The target was DEBR0S3_03488g1_1, a protein from the yeast Brettanomyces, and the sequence used may represent just one of its domains. Its binding site was a largely helical surface, with aromatic and aliphatic side chains lying alongside charged ones.

Target sequence: MLFLAPIHVIIYGFDLGSSSFHSFVASIAALKTLKRRDFGNFQHKVFPYQFLTQTIAPGLLALTAPYTLTPVGVSLLATSSIGGLLNLLWARPKCDEIKRKRNFIIDNVYGGDDDKGMESDDCKPLNKEFMKYHRWSLFFNMASIVSITAYSWVLSNGFLSLRK

The binder was a helical minibinder of 86 residues.

Starting sequence: ESVKEIIFELFEIYFDIQDLVFYSPDEDLQKLANEFVFLVIGIIQNGLNDEEAEKVLERFKRRVKKYLRRAAKKNPRAKKLLKKLE

Modelled complex:
């Protein structure tokens, strides 16, 4: 059990680190340097890895905990994992599907003019539906990040209890 | 206004800003919006009461509104969100 303690810390660091870095640093840099479509393509490539990590890492944390998990600890890990799973299997795929439909219209009706197409009557209902699932995706991502950040309290207290 | 309601309002402001950034990418506004997550964590971690949490929310709203007043000069969606926050 105690030999799993370094593994537990590494998994925690990777889950929190990768999700928060992508959400709060890489996404800002991408927003600054990329046009709308390239930004969307970047996020399409990276988000599946983040959401997979958010889904699986809490389970790995439960399996490698060198201390007894409290009900609060279990709840935080479950909340984080469910948020990742809902993003991975539902909210983000819906966003991507709508984005593909919108890009098809922009390319074939508006000559690839993103600014003109995005404001068009053809794309308005797609954008509205995209915003619905996008809000869900953001909520799940932020709930996962808040939950795994709060788990740092459980992790810290758990390790301190081992020192007795 | 309770701490729970304050946290939900912080989330709502964040989501409204994301809708705006979707149409008009703005990295500085996105950075400001992302601060809400650290405000939520701070409220919970420090056990803030209703009054203290209300002050955190009002400070955040003032900063967001200040930014939106500048953005509203060229962006109708920013003007609409500013009106919602007032």

All structures and changes in binding described here were computed by a model, not measured experimentally. At the start, binder helix 1 lay against target residues including M131, R135, L138 and F139, while helix 2 met the target's F24, I28 and L31. Each variant was made from the best design so far, called the baseline, and compared with it. Replacements always refer to binder positions.

The first variant was Q18→H, in helix 1, where the glutamine rested against the target's L138. Predicted affinity decreased sharply. The model could not place this variant on the target with confidence, so the histidine's contacts were unknown. A rigid ring may have fitted poorly where a flexible amide had been accommodated. The starting design remained the baseline.

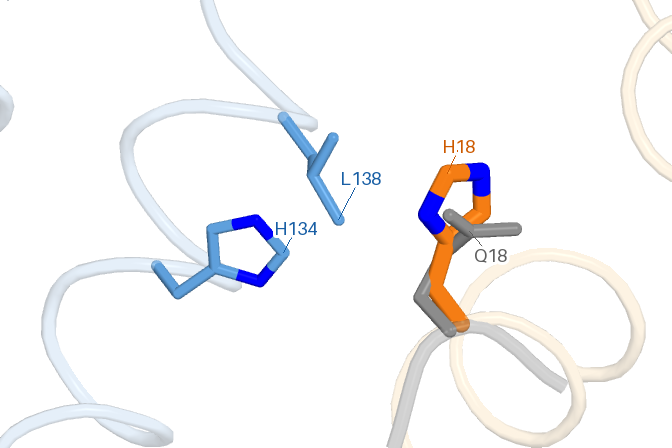
Q18→H beside target H134 and L138, with the old side chain in gray, the new one in orange and target residues in blue. Dashes in these pictures mark polar contacts in a single prediction; the text follows the consensus of the predictions, so the two can differ.

Q30→M changed a helix 2 glutamine that touched the target's I28 and L31. This variant ranked lower and was dropped. Methionine stayed against L31 but lost I28, suggesting that in this setting it covered the patch less well, despite being more hydrophobic.

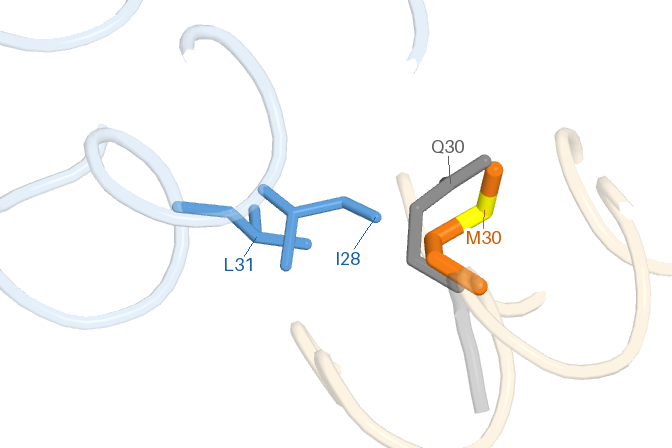
Q30→M with target I28 and L31.

Farther along helix 2, Q45→V replaced a glutamine that only grazed the target's W153. The variant outperformed the baseline in silico. Valine settled against the tryptophan, and a compact nonpolar side chain probably suited the broad indole ring better than a polar amide had. The design carrying V45 became the baseline.

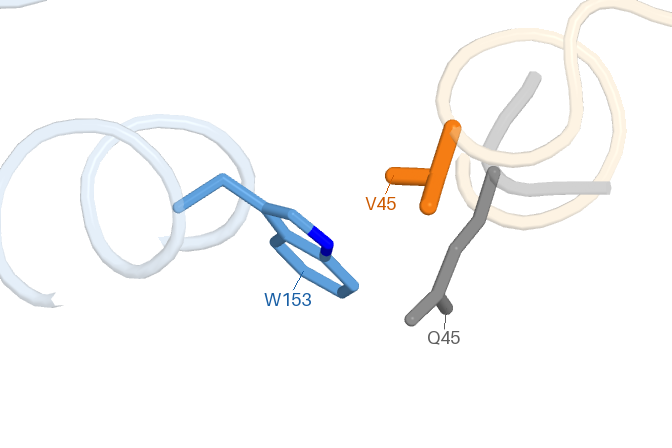
Q45→V next to target W153.

G47→N altered a loop glycine that had no consistent contact with the target. By the model, the result was far less likely to bind. No reliable bound arrangement emerged, and interface contacts did not explain the loss. Glycine allows backbone angles that are costly for most residues, so the loop may have depended on it for its shape. G47 was retained.

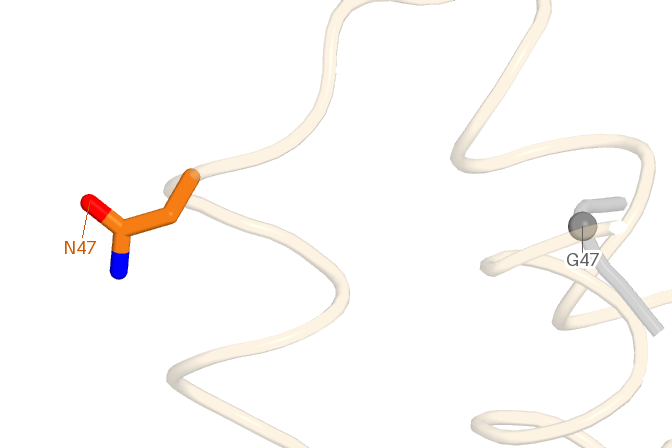
G47→N, with the variant overlaid on the earlier design's pose and no target residue near enough to draw.

P25→M + I41→E combined replacements in separate regions. The proline, in the loop between helices 1 and 2, touched the target's L31, and the helix 2 isoleucine lay against target V146 and T149. Predicted affinity increased. M25 kept L31 and also reached target R36 and F39, while E41 preserved the isoleucine's contacts and added a hydrogen bond to T149. Elsewhere, binder Y23 gained a backbone hydrogen bond to target R36, and binder E27 came against L31. Methionine's reach, a loop freed from proline's constraint or the new polar bonds could each have helped, but their contributions could not be separated. Both replacements entered the baseline.

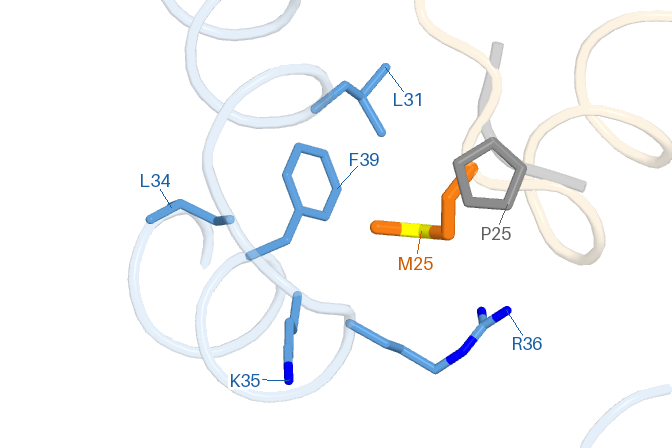
P25→M among target L31, L34, K35, R36 and F39.

In helix 1, F11→N removed a ring that leaned on the target's F139. Predicted affinity was essentially unchanged. Asparagine barely reached F139, which suggested that this aromatic contact contributed little. With nothing gained, the baseline kept F11.

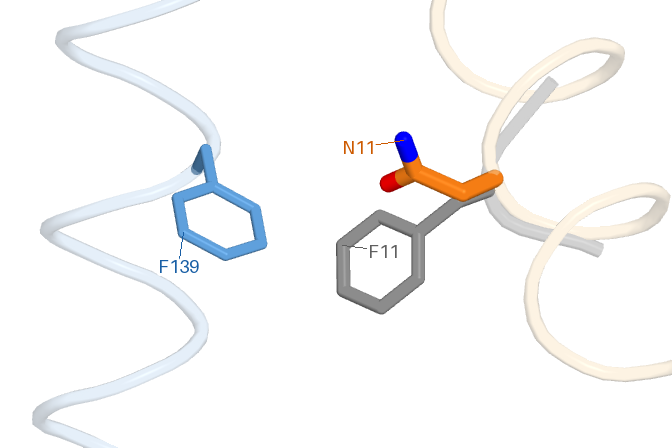
F11→N near target F139.

K31→E + V45→K changed two helix 2 residues, the lysine that lay against target I28 and the valine against target W153. The variant ranked far lower and was discarded. Both new side chains still touched the same partners, but binder F38 lost its contact with target F24. Reversing the charge at position 31, or putting a charge at the nonpolar contact of position 45, might have shifted the helix. Neither replacement could be blamed individually.

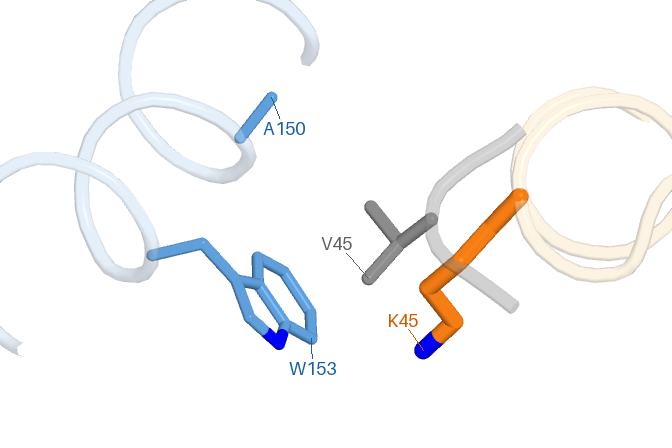
V45→K with target A150 and W153.

F22→M replaced a helix 1 phenylalanine that nestled among target R102, M118, N127, F130 and M131 and made a backbone hydrogen bond to target R36. The variant ranked about level with the baseline. Methionine kept all of these interactions except the one with R102, while binder Y23 traded its contact with M131 for a hydrogen bond to N127. A large, flexible hydrophobic side chain apparently filled this pocket about as well as the ring. F22 stayed in the baseline.

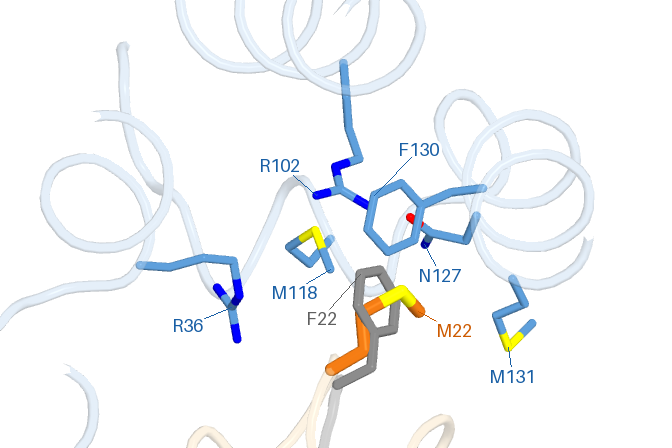
F22→M surrounded by target R36, R102, M118, N127, F130 and M131.

Y14→F + F22→H changed the same pocket residue and also removed the hydroxyl from a helix 1 tyrosine that touched target L138 and M142. Predicted affinity was lower. F14 retained only L138. H22 formed hydrogen bonds to target R102 and N127 and stayed against M118, F130 and M131, but the backbone bond to R36 disappeared. The new bonds may not have repaid the cost of burying a polar ring, although the lost contact at position 14 was also a plausible cause. Neither replacement was kept.

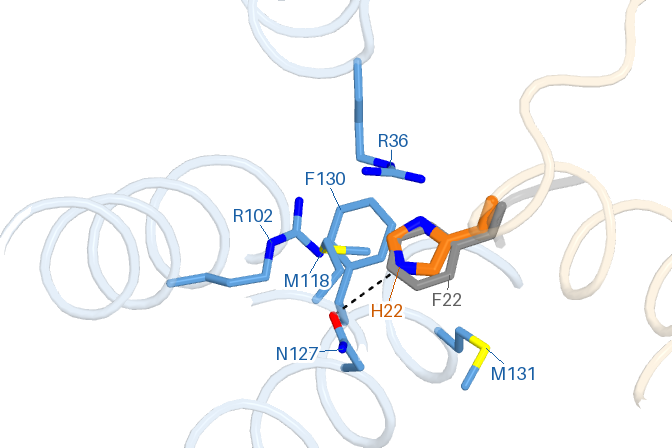
F22→H with target R36, R102, M118, N127, F130 and M131.

V37→W + V40→M enlarged two valines in helix 2. The first touched target F24 and M142, and the second had no regular partner on the target. In silico, the variant performed much like the baseline. Tryptophan kept the old contacts and extended to target N141 and I145, while M40 just brushed M142. There seemed to be room for bulk here, but covering more surface brought no predicted benefit, and both valines remained.

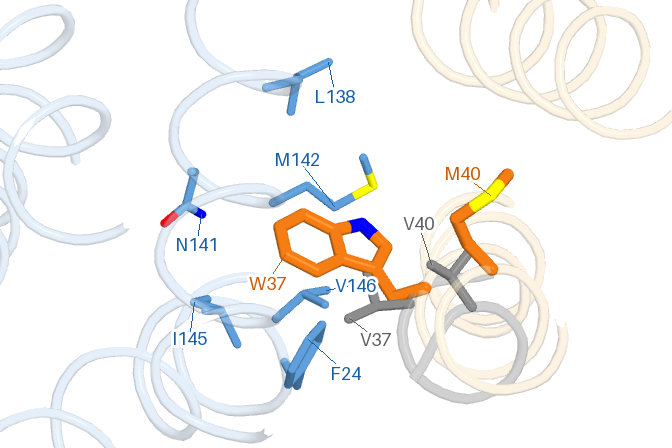
V37→W + V40→M facing target F24, L138, N141, M142, I145 and V146.

F22→A + F36→K removed two binder rings, one from the pocket around target F130 and M131, and one from helix 2, where it rested on target M142. The variant underperformed badly in silico and was set aside. The model found no dependable placement for it. Alanine would probably have left the pocket largely empty, and lysine would have brought a charge toward a nonpolar surface, so either could have been responsible.

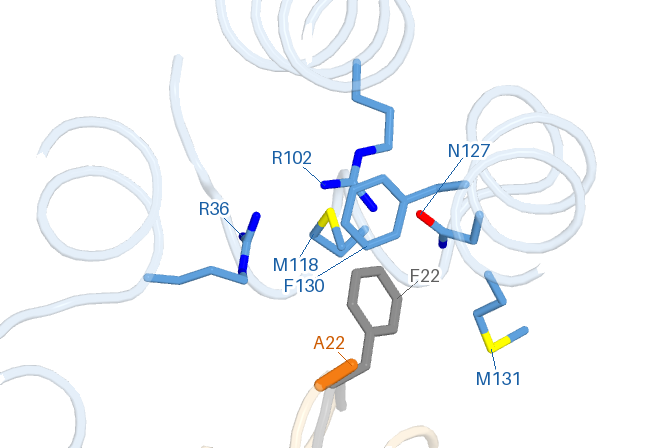
F22→A alongside target R36, R102, M118, N127, F130 and M131.

F15→E put an acid in place of a helix 1 phenylalanine that lay along the target's R135. Predicted affinity decreased, and the baseline stood. Glutamate kept that contact and formed a salt bridge with the arginine, but binder F38 no longer touched target F24. Binder D16 and D19 had already paired with R135 in the starting design, so another acid may have offered too little to make up for the loss of a broad hydrophobic ring.

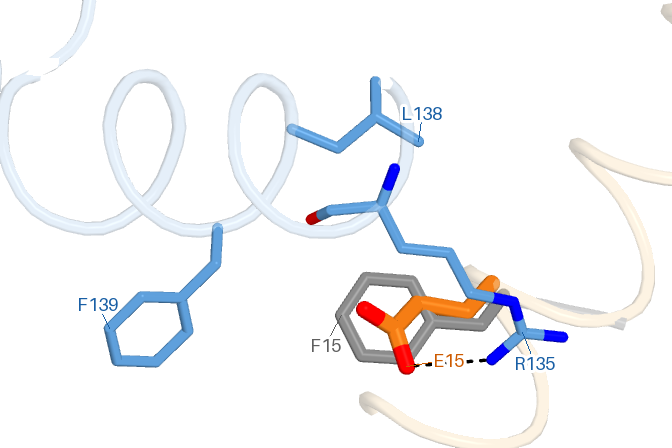
F15→E beside target R135, L138 and F139.

N34→M exchanged the helix 2 asparagine that sat against the target's F24. The model judged this variant less likely to bind. Methionine still touched F24, but binder Q30 lost target I28, and binder F38 lost F24. The longer side chain may have crowded its neighbors one helical turn to either side. N34 was kept.

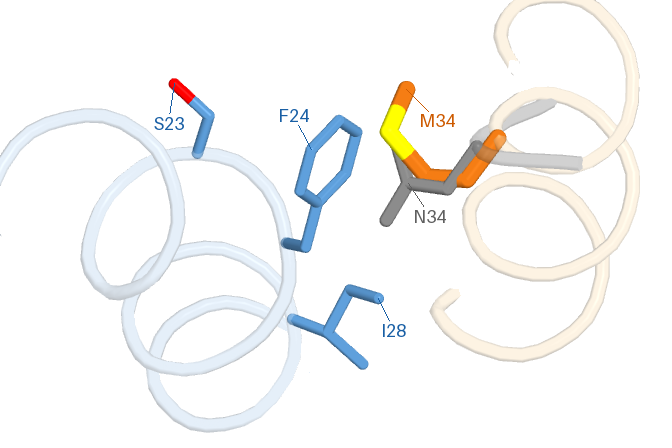
N34→M with target S23, F24 and I28.

Near the start of helix 2, E27→R reversed the charge of a residue touching target L31 and K32. The variant ranked below the baseline and was not carried forward. Arginine touched target I28 instead of L31 and remained against K32, bringing two positive charges close together. Repulsion was a likely reason for the decline.

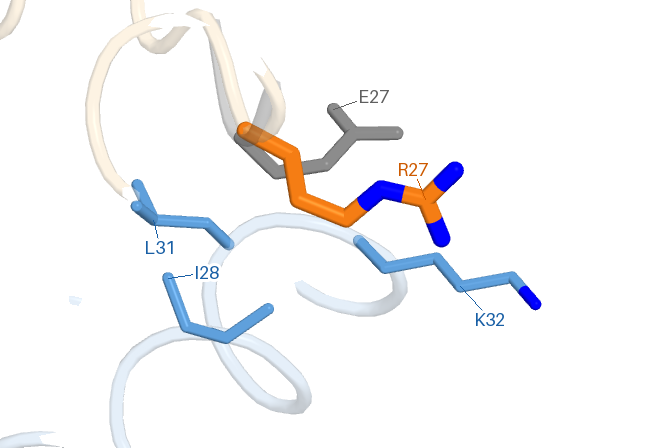
E27→R near target I28, L31 and K32.

F15→E + E41→F again replaced the ring beside target R135, this time together with the glutamate that touched target V146 and T149 and hydrogen-bonded to the latter. The pair underperformed in silico, leaving the baseline as it was. E15 formed its salt bridge again. F41 lay against target T149, A150 and W153, giving up V146 and the hydrogen bond. Binder E27 also lost target L31, and binder F38 lost target F24. Since F15→E had ranked lower on its own, the result showed only that phenylalanine at position 41 did not compensate for it.

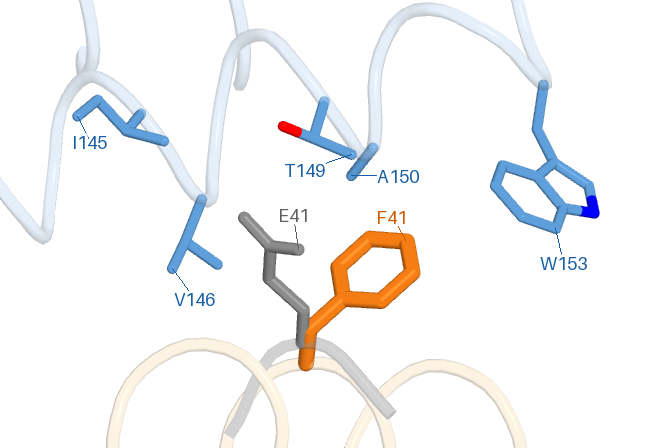
E41→F opposite target I145, V146, T149, A150 and W153.

Q30→M + F36→A changed the glutamine against target I28 and L31, along with the phenylalanine on target M142. Predicted affinity was higher. This time M30 held both I28 and L31 and reached target S27 as well. A36 made no lasting contact, binder V40 came against target V146, and binder F11 lost target F139. Because Q30→M alone had ranked lower in the starting design, its effect may have depended on its surroundings. Removing the bulky ring might have let helix 2 settle differently, though the replacements adopted in the meantime could also have mattered. The pair was carried into the baseline.

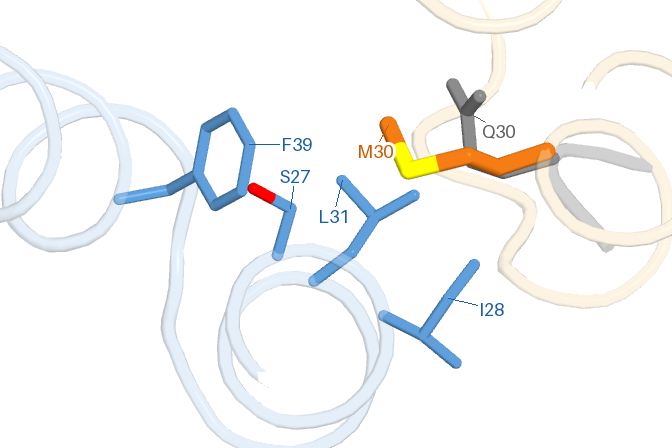
Q30→M among target S27, I28, L31 and F39.

I44→V shortened a helix 2 isoleucine that only skimmed target V146 and A150. By the model, the variant was about as likely to bind as the baseline. Valine made the same marginal contacts, and binder F11 regained target F139. A methyl group at the fringe of the interface appeared to matter little, and I44 was retained.

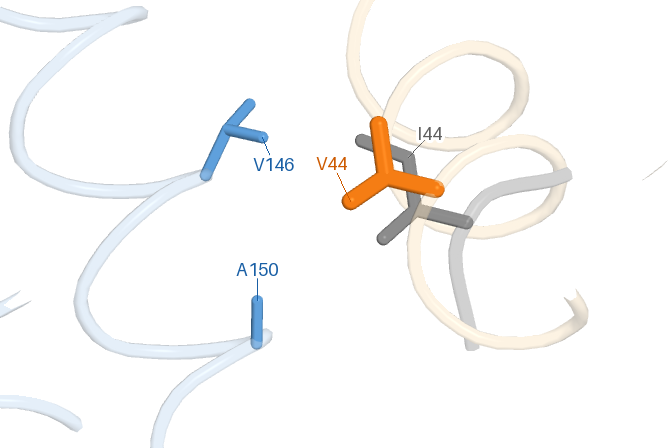
I44→V with target V146 and A150.

The best design overall carried P25→M + Q30→M + F36→A + I41→E + Q45→V. It ranked far higher than the starting design, and its interface was predicted with confidence.

Final sequence: ESVKEIIFELFEIYFDIQDLVFYSMDEDLMKLANEAVFLVEGIIVNGLNDEEAEKVLERFKRRVKKYLRRAAKKNPRAKKLLKKLE

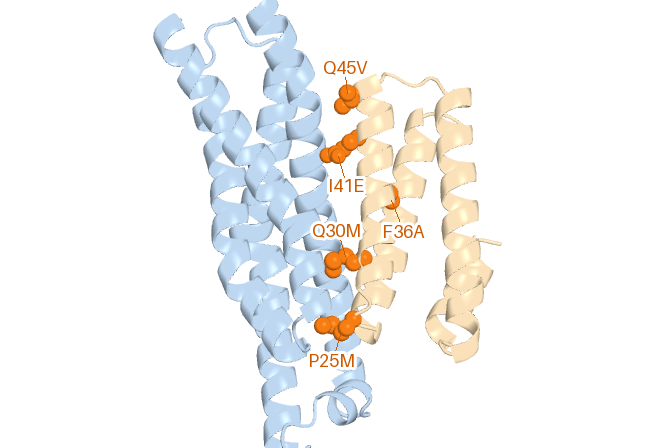
The whole final complex, with the target in pale blue, the binder in pale orange and side chains that differ from the start as orange spheres.

Taken together, the predictions favored a binder that engaged this target through two helices and the loop between them. On helix 1, they favored a large hydrophobic residue at position 22, either phenylalanine or methionine, in the pocket around target F130 and M131. They also preferred phenylalanine to glutamate at position 15, and glutamine to histidine at 18. Binder D16 and D19 paired with target R135, and R77 in helix 4 with target E119, although these salt bridges were never tested by replacement.

Along the loop and helix 2, the predictions favored an acid at binder position 27 beside target K32, a compact asparagine at 34 against target F24, and a small nonpolar residue at 45 by target W153. Methionines at 25 and 30 covered the patch around target L31, but each was favored only as part of a pair: M25 with a glutamate at 41 that hydrogen-bonded to target T149, and M30 with alanine at 36. Binder positions 11, 37, 40 and 44 tolerated the replacements tried.

The predictions argued against placing a positive charge near target K32 and against replacing the binder's loop glycine at 47. Less certainly, because the evidence came from paired replacements, they disfavored a small or polar residue at 22, an acid at 31 and lysine at 36 or 45. An added salt bridge or a larger contact surface did not by itself raise predicted affinity, and several lower-ranking variants kept their local contacts while losing others along helix 2.